User: The target is a response regulator receiver protein from Nitrososphaerota.

Target sequence: MYNIPTAIVVDDDAETVSVFCEYLKILDVKVEGFGYNGKEAKELYVKFRPDIVFLDLVMPDYDGFYALEKIMQADPEANVVILTASHLDWYDQKRLEKMRPSKVILKPFDVDVVAELVDEHRKPLQRIRG

Starting binder: PPPMSANEAFREALRIVRELKREHEAAREDGEADEEDEEEFREEIRRFLKDYMDEVRRERRRAQ

In silico complex, binder last:
């Protein structure tokens, strides 16, 4: 029996959510939920406590900074991976660094980086025989 | 024909990968493959997707 990592995906772009969820499923990740804004991200985190959160920064109303802050308040050990479309300006970089996400990835994301992040949660394999 | 968006190109690559995954599962010796085989398969997928997306990025730079 192999450990199947769990994740949630939050991005205001439905196409990005769709393709990213498909990719995670191909990697044998259980996508427990997805959302389109930072409030949904926080709600999904509290509900599912996934191994990994994939979180876009730029979203209307409740953005990724809001989500990251609320998730880290709820669980300081949360594994939040930020996806962003462009280089952050100085102010956003400083704000993000104080929040301590696990990783920041530029879009279009590097498939190798995502796969490696997921693989880190596969390694505690519990061997169950008989 | 107009170039695909990055997401469209990635979705197309994932369709190919889904077929490869079905073949991998069908070739599996037991219902659950060992971790080494699964890691090797994931590395093959990783390489395929990387090569595919590198080509897409190259073509998009020329077009855009």
């Amino acid at each position: 029996m192999y450990n199947i990592p769990t994740a949630i995906v939050v991005d205001d772009d439905a196409e990005t959510v769709s393709v990213f969820c498909e990719y995670l499923k191909i990697l044998d990740v259980k996508v427990e939920g997805f959302g389109y804004n930072g409030k949904e991200a926080k709600e999904l985190y509290v509900k599912f406590r996934p191994d990994i959160v994939f979180l876009d920064l730029v979203m209307p109303d409740y953005d990724g900074f809001y989500a990251l802050e609320k998730i880290m308040q709820a669980d300081p050990e949360a594994n939040v991976v930020i996806l962003t479309a462009s280089h952050l300006d100085w102010y956003d970089q400083k704000r993000l660094e104080k929040m301590r996400p696990s990783k920041v990835i530029l879009k279009p994301f590097d498939v190798d980086v995502v796969a490696e992040l997921v693989d880190e949660h596969r390694k505690p394999l519990q061997r169950i025989r008989g | 024909p107009p170039p695909m968006s990055a997401n469209e190109a990635f979705r197309e690559a994932l369709r190919i990968v889904r077929e490869l995954k079905r073949e991998h599962e069908a070739a599996r010796e037991d219902g659950e493959a060992d971790e080494e085989d699964e890691e090797e398969f994931r590395e093959e997928i990783r390489r395929f997707l990387k090569d595919y997306m590198d080509e897409v990025r190259r073509e998009r730079r020329r077009a855009q």

Advisor: All structures and binding outcomes here are computer predictions, not measurements.

User: The first candidate swaps binder Arg18 to Trp in helix 1 and Ala33 to Gly in the loop. The starting design has no reliable placement on the target, so neither has known contacts. Is this tolerated without loss of predicted affinity?

Advisor: No, predicted affinity falls. The candidate also lacks a reliable placement, so contacts cannot explain why.

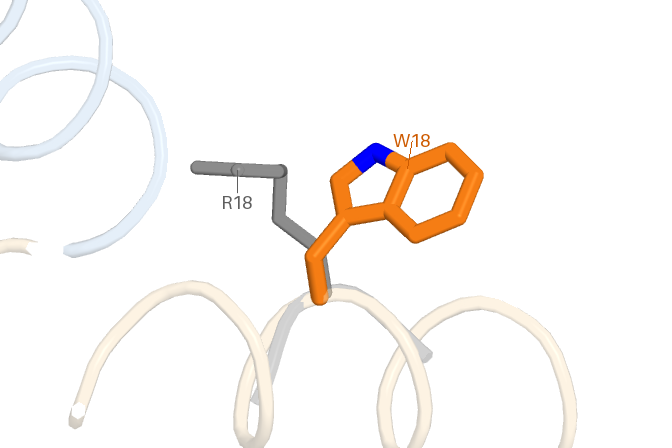
Arg18 to Trp, old binder overlaid on the new pose, with no target residue close enough to draw; close-ups show old side chains gray, new ones orange and target residues blue. In every panel, a dashed line is a polar contact in that particular model; some don't hold up in repeat predictions, and the text doesn't count them.

User: Where do Arg11 to His and Val17 to Leu, both in helix 1 and without known partners, stand against the starting baseline?

Advisor: Behind it in predicted binding. Docking remains uncertain, leaving no structural explanation.

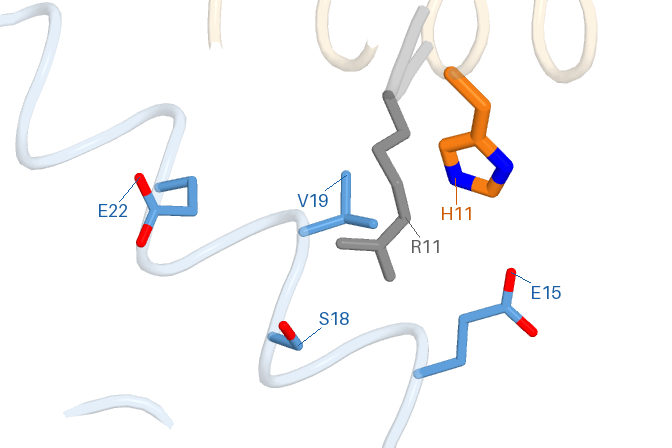
Arg11 to His, with target Glu15, Ser18, Val19 and Glu22.

User: Is it correct that Leu49 to Met with Lys50 to Arg, at helix 2 positions with no established contacts, outperforms the baseline?

Advisor: No, predicted performance is on par. Both swaps are conservative, and the binder still finds no convincing position. The baseline stays.

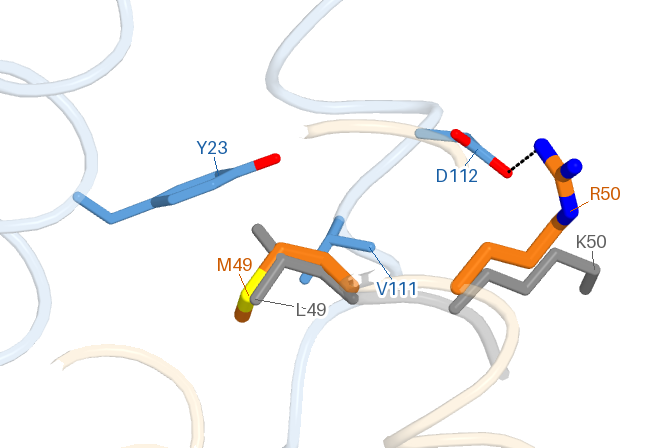
Leu49 to Met and Lys50 to Arg, with target Tyr23, Val111 and Asp112.

User: Can the binder take Arg11 to Thr and, in the loop, Glu32 to Arg without losing affinity? Neither has a known partner.

Advisor: No, computed affinity drops. One charge is removed and another reversed, but without a trustworthy pose the cause is unclear.

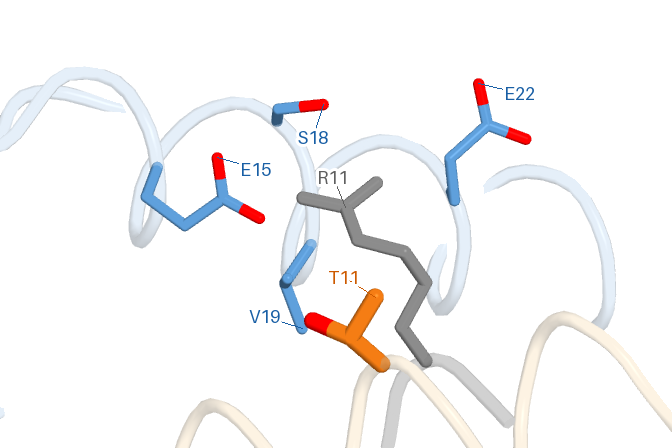
Arg11 to Thr, with target Glu15, Ser18, Val19 and Glu22.

User: How do Phe10 to Lys in helix 1, Glu32 to Leu in the loop and Glu39 to Gln in helix 2 compare? Their contacts are also unknown.

Advisor: The candidate trails the baseline in predicted binding. Its placement is unresolved too, so no contact accounts for the decline.

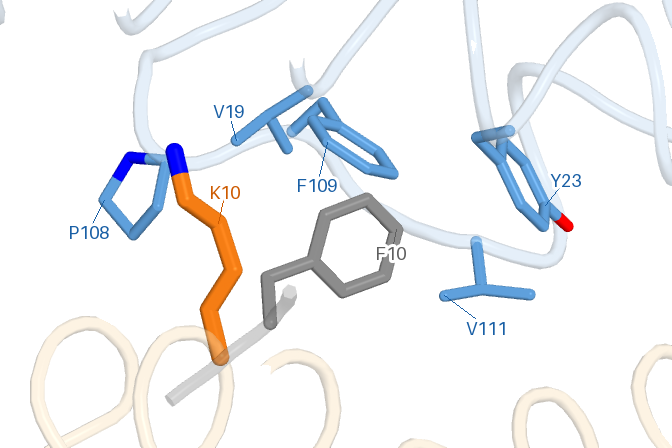
Phe10 to Lys, with target Val19, Tyr23, Pro108, Phe109 and Val111.

User: Do Asn7 to Leu and Phe10 to Leu in helix 1, plus Leu49 to Met, all without established contacts, outperform the baseline?

Advisor: Yes, by a large predicted margin, and this becomes the baseline. A credible pose appears: Leu7 lies against target Glu15, Thr16 and Val19, Leu10 against target Val19 and Pro108, and Met49 against target Tyr23 and Val111. These nonpolar side chains probably cover a largely hydrophobic patch. Met49 brought no gain alongside Arg50, which hints at the leucines, but no swap is isolated.

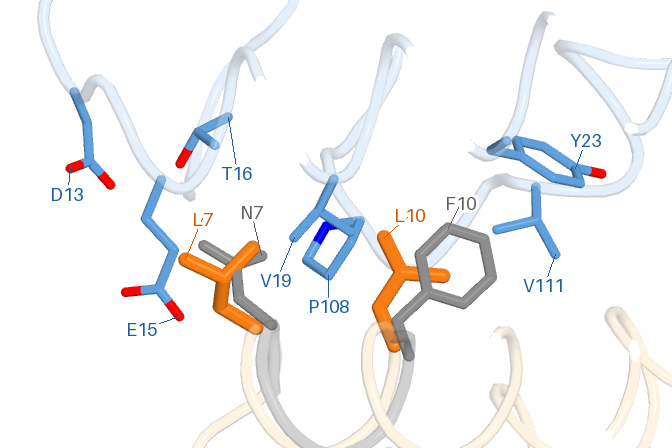
Asn7 to Leu and Phe10 to Leu, with target residues including Glu15, Thr16, Val19 and Pro108.

User: Binder Lys21, in helix 1, forms a salt bridge with target Asp28. Arg42, in helix 2, rests against target Arg122 despite their like charges. Are Lys21 to Ile and Arg42 to Trp tolerated?

Advisor: No, predicted affinity falls sharply and the pose becomes unreliable. Isoleucine cannot form the salt bridge, and tryptophan may be too bulky here. Either could be responsible.

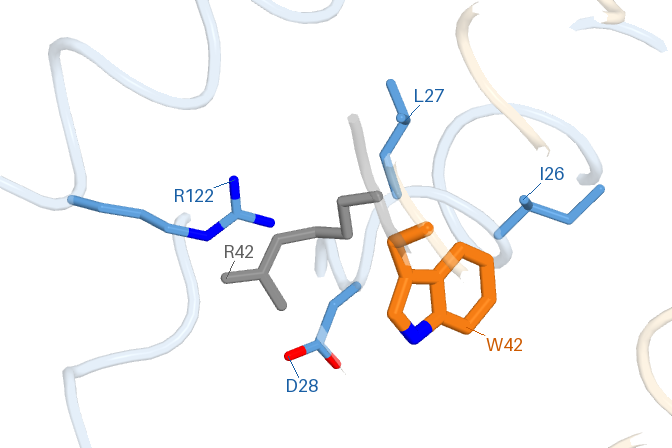
Arg42 to Trp, with target Ile26, Leu27, Asp28 and Arg122.

User: In helix 2, Val56 only grazes target Phe109, while Arg57 leans on it and pairs with target Asp110. Where do Val56 to Phe and Arg57 to Ile stand?

Advisor: Ahead in predicted binding, making this the new baseline. The binder shifts, setting Phe56 against target Glu15, Thr16 and Val19, and Ile57 against target Pro108, Phe109 and Val111. Arg11 gains a hydrogen bond to target Ser18, and Arg42 and Ile45 reach target Leu27 and Ile26, respectively, while Ala6 and Leu7 give up some contacts. Broader nonpolar burial seems to outweigh the lost salt bridge.

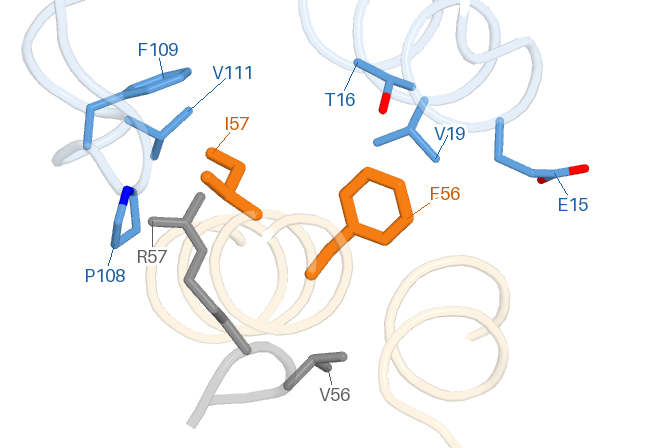
Val56 to Phe and Arg57 to Ile, old binder overlaid on the new pose, with target Glu15, Thr16, Val19, Pro108, Phe109 and Val111.

User: Binder Leu10 and Phe56 both touch target Val19, and Phe56 also covers target Glu15 and Thr16. Is it correct that Leu10 to Val with Phe56 to Leu beats the baseline?

Advisor: No, it is predicted to do far worse, with no dependable pose. Both side chains stay hydrophobic but shrink, suggesting that reach and shape matter around target Val19.

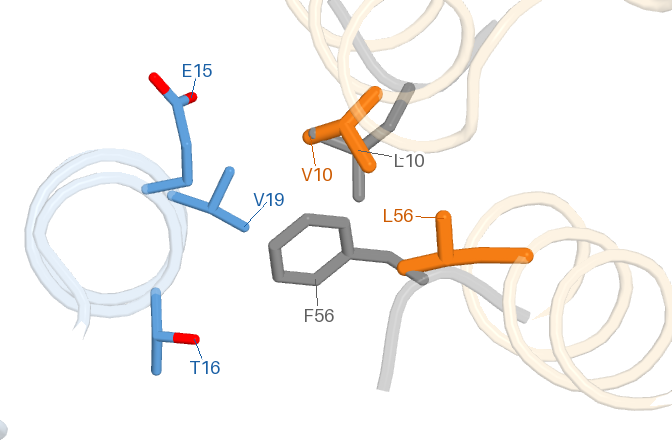
Leu10 to Val and Phe56 to Leu, overlaid on the earlier pose, with target Glu15, Thr16 and Val19.

User: Is affinity preserved with Leu10 to Ile and Arg42 to Glu? Leu10 contacts target Val19, while Arg42 touches target Leu27 and Arg122 and pairs with target Asp28.

Advisor: No, the predicted loss is large. Ile10 still meets target Val19, but Glu42 holds no lasting contact, and binder Ile45 and Met49 lose target Ile26. Putting a negative charge near target Asp28 is the likelier cause, though Ile10 may contribute.

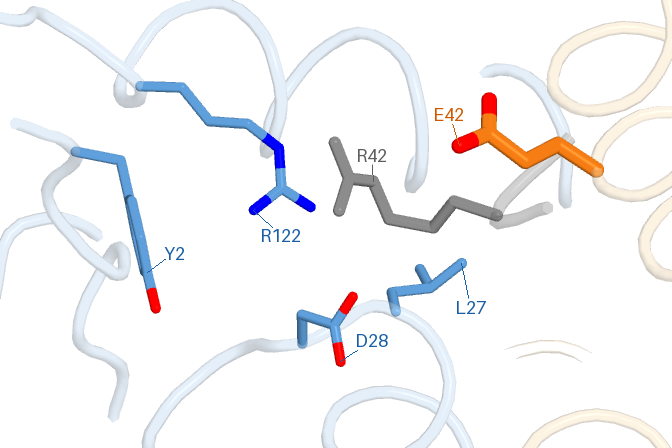
Arg42 to Glu, with target Tyr2, Leu27, Asp28 and Arg122.

User: Ile57 sits on target Pro108, Phe109 and Val111. Arg60, further along helix 2, pairs with target Asp13 and touches target Glu15. How do Ile57 to Arg and Arg60 to His compare?

Advisor: Far behind the baseline in modelled binding. Neither new residue keeps a stable contact, and the binder moves, gaining some contacts early in helix 1 but losing others at Arg11, Lys21 and Arg42. Giving up a hydrophobic anchor and a salt bridge together probably explains it.

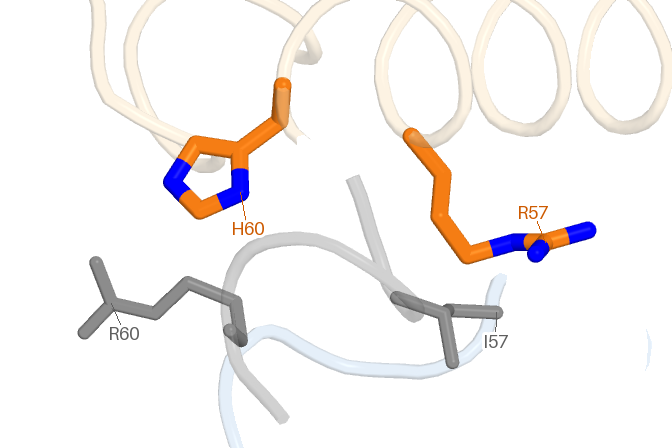
Ile57 to Arg and Arg60 to His, old binder overlaid on the new pose, with no target residue close enough to draw.

User: Phe56 covers target Glu15, Thr16 and Val19, and Arg61, near the end of helix 2, lies along target Ala85, Lys107 and Pro108. Do Phe56 to Thr and Arg61 to Val outperform the baseline?

Advisor: No, predicted binding is much weaker and docking turns uncertain. These short, branched residues probably cannot reach the same surfaces, and both suit a helix less well.

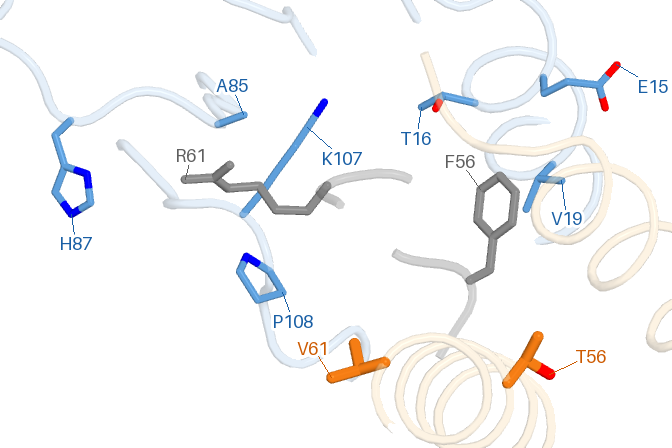
Phe56 to Thr and Arg61 to Val, overlaid on the earlier pose, with target residues including Thr16, Val19, Ala85 and Pro108.

User: In helix 2, Glu35 has no regular partner, while Arg60 engages target Asp13 and Glu15. Are Glu35 to Tyr and Arg60 to Pro tolerated?

Advisor: No, computed affinity drops steeply and no reliable pose remains. Proline is the likelier cause, since it removes the salt bridge and tends to break helices.

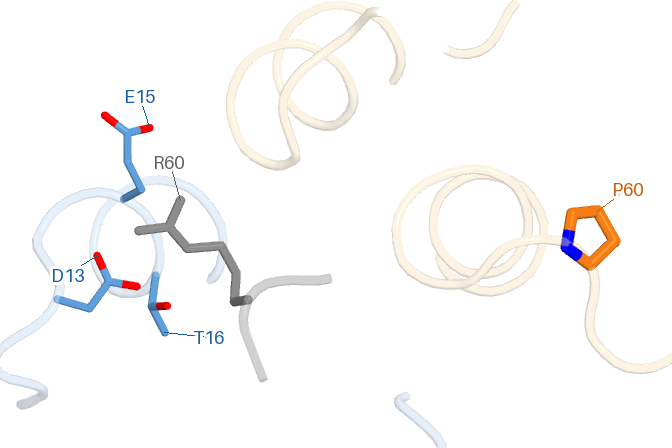
Arg60 to Pro, overlaid on the earlier pose, with target Asp13, Glu15 and Thr16.

User: Also in helix 2, Met53 touches target Val19, Tyr23 and Val111. Asp54 hydrogen-bonds to the target's Val111 backbone, near the like-charged target Asp110, and Arg58 brushes target Pro108. Where do Met53 to Ile, Asp54 to His and Arg58 to Thr stand?

Advisor: Behind the baseline in predicted binding. Ile53 trades target Val19 for Phe109, His54 meets target Pro108 but drops the hydrogen bond, and Thr58 still only skims Pro108. Binder Arg11 and Arg46 also lose their links to target Ser18 and Asp119, respectively. The missing polar bonds may outweigh the relief from charge repulsion.

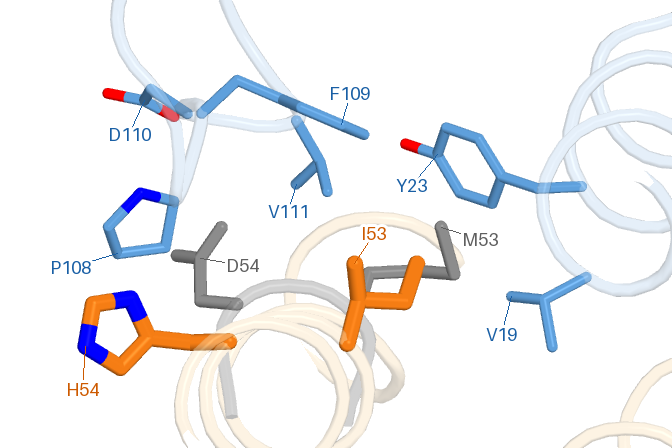
Met53 to Ile and Asp54 to His, with target Val19, Tyr23, Pro108, Phe109, Asp110 and Val111.

User: Is it correct that Phe56 to Ala with Arg61 to Glu beats the baseline? The ring rests on target Glu15, Thr16 and Val19, the arginine on target Ala85, Lys107 and Pro108.

Advisor: No, it underperforms greatly in the prediction. Both positions disengage and the binder shifts, with Arg11 losing target Ser18 and Lys21 losing target Ile26. Every replacement of Phe56 accompanies a large decline, which suggests the ring matters, although each comes with a second swap.

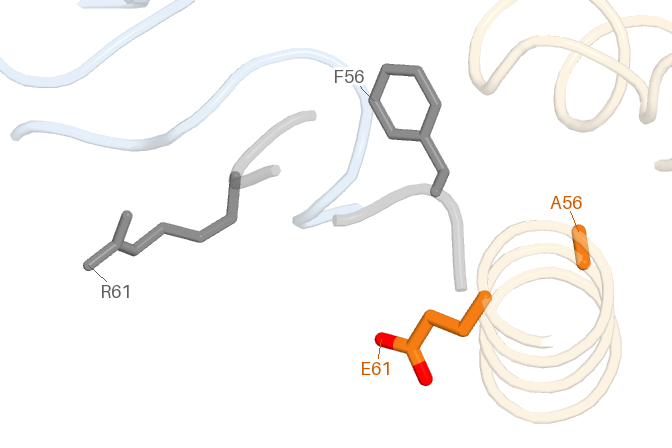
Phe56 to Ala and Arg61 to Glu, old binder overlaid on the new pose, with no target residue close enough to draw.

User: Binder Val17 touches target Ile26, and Asp54 bonds to the target's Val111 backbone beside Asp110. Are Val17 to Ala and Asp54 to Glu tolerated?

Advisor: Yes, and predicted affinity even improves, so this becomes the baseline. Both keep the same partners. Elsewhere, Leu14 gains target Val19, Arg18 gains target Ile26, Met49 trades target Ile26 for Tyr23, and Met53 leaves target Val19. The smaller alanine may let helix 1 settle closer, and both new residues favor helices, but the contacts do not clearly explain the gain.

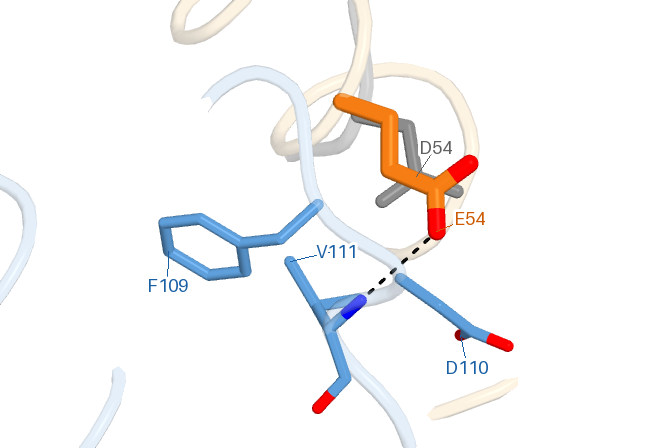
Asp54 to Glu, with target Phe109, Asp110 and Val111.

User: Binder Asp30, in the loop, has no lasting contact, and Glu38, in helix 2, sits near the like-charged target Asp28. How do Asp30 to Ser and Glu38 to Tyr compare?

Advisor: They fall behind in predicted binding. Ser30 stays unengaged, while Tyr38 touches and hydrogen-bonds to target Asp28. That looks favorable, and binder Ile45 losing target Leu27 offers only a partial explanation.

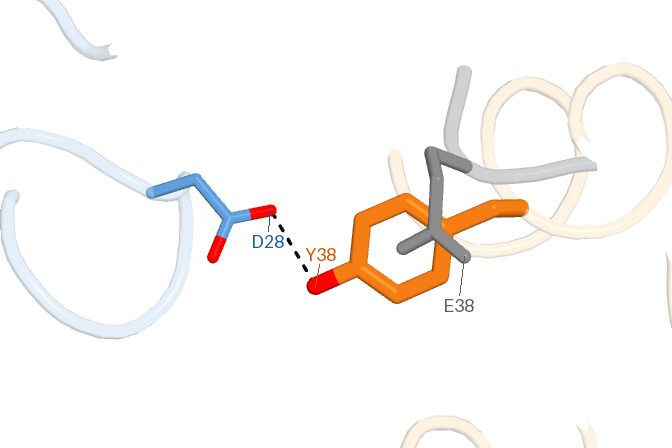
Glu38 to Tyr, with target Asp28.

User: Glu35 now touches target Tyr2, while Lys50 contacts target Val111 and forms salt bridges with target Asp110 and Asp112. Do Glu35 to Arg and Lys50 to Arg outperform the baseline?

Advisor: No, predicted binding is weaker. Arg35 meets target Pro124 instead. Arg50 keeps target Val111 and Asp112 but loses Asp110, and binder Glu54 loses its backbone hydrogen bond. Lysine may fit this acidic cluster better in this pose, though its effect is not isolated.

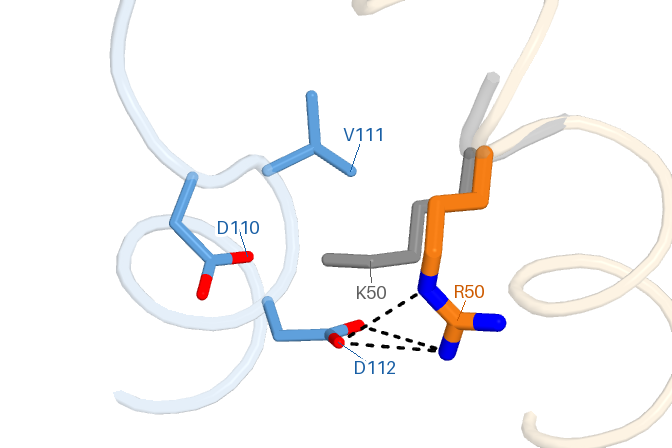
Lys50 to Arg, with target Asp110, Val111 and Asp112.

User: Which design is best overall, and what does this target want?

Advisor: The best carries Asn7 to Leu, Phe10 to Leu, Val17 to Ala, Leu49 to Met, Asp54 to Glu, Val56 to Phe and Arg57 to Ile. It is predicted to bind far better than the start, with a confidently modelled interface.

Final binder: PPPMSALEALREALRIARELKREHEAAREDGEADEEDEEEFREEIRRFMKDYMEEFIRERRRAQ

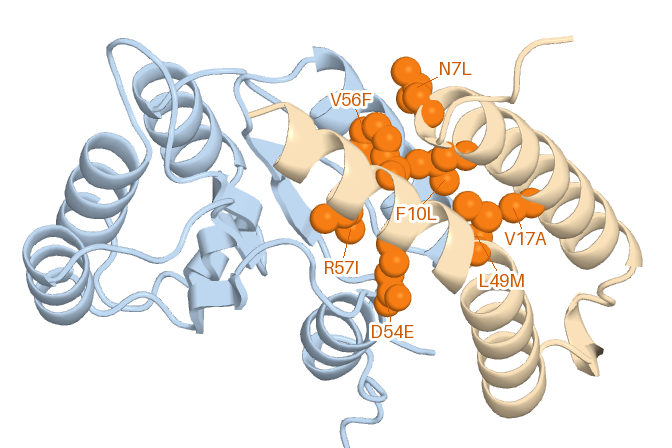
The final complex, target pale blue and binder pale orange, with side chains that differ from the start as orange spheres.

The predictions favor a hydrophobic center: binder Leu7, Leu10, Leu14 and the large Phe56 ring around target Glu15, Thr16 and Val19; Met49 and Met53 against target Tyr23; and Ile57 on target Pro108 and Phe109. A small Ala17 suffices beside target Ile26.

Around that center, they favor long, positive side chains: Arg11 for target Glu15, Arg18 for target Glu22, Lys21 and Arg42 for target Asp28, Arg46 for target Asp112, Lys50 for target Asp110 and Asp112, and Arg60 for target Asp13. Binder Arg61 bonds to the target backbone at Ala85 and Lys107, as Glu54 does at Val111.

Since the swaps come in groups, individual roles remain inferences. The predictions argue against shrinking binder positions 10 and 56, putting charge at 57, removing positive charge at 21, 42, 60 or 61, and placing proline in helix 2.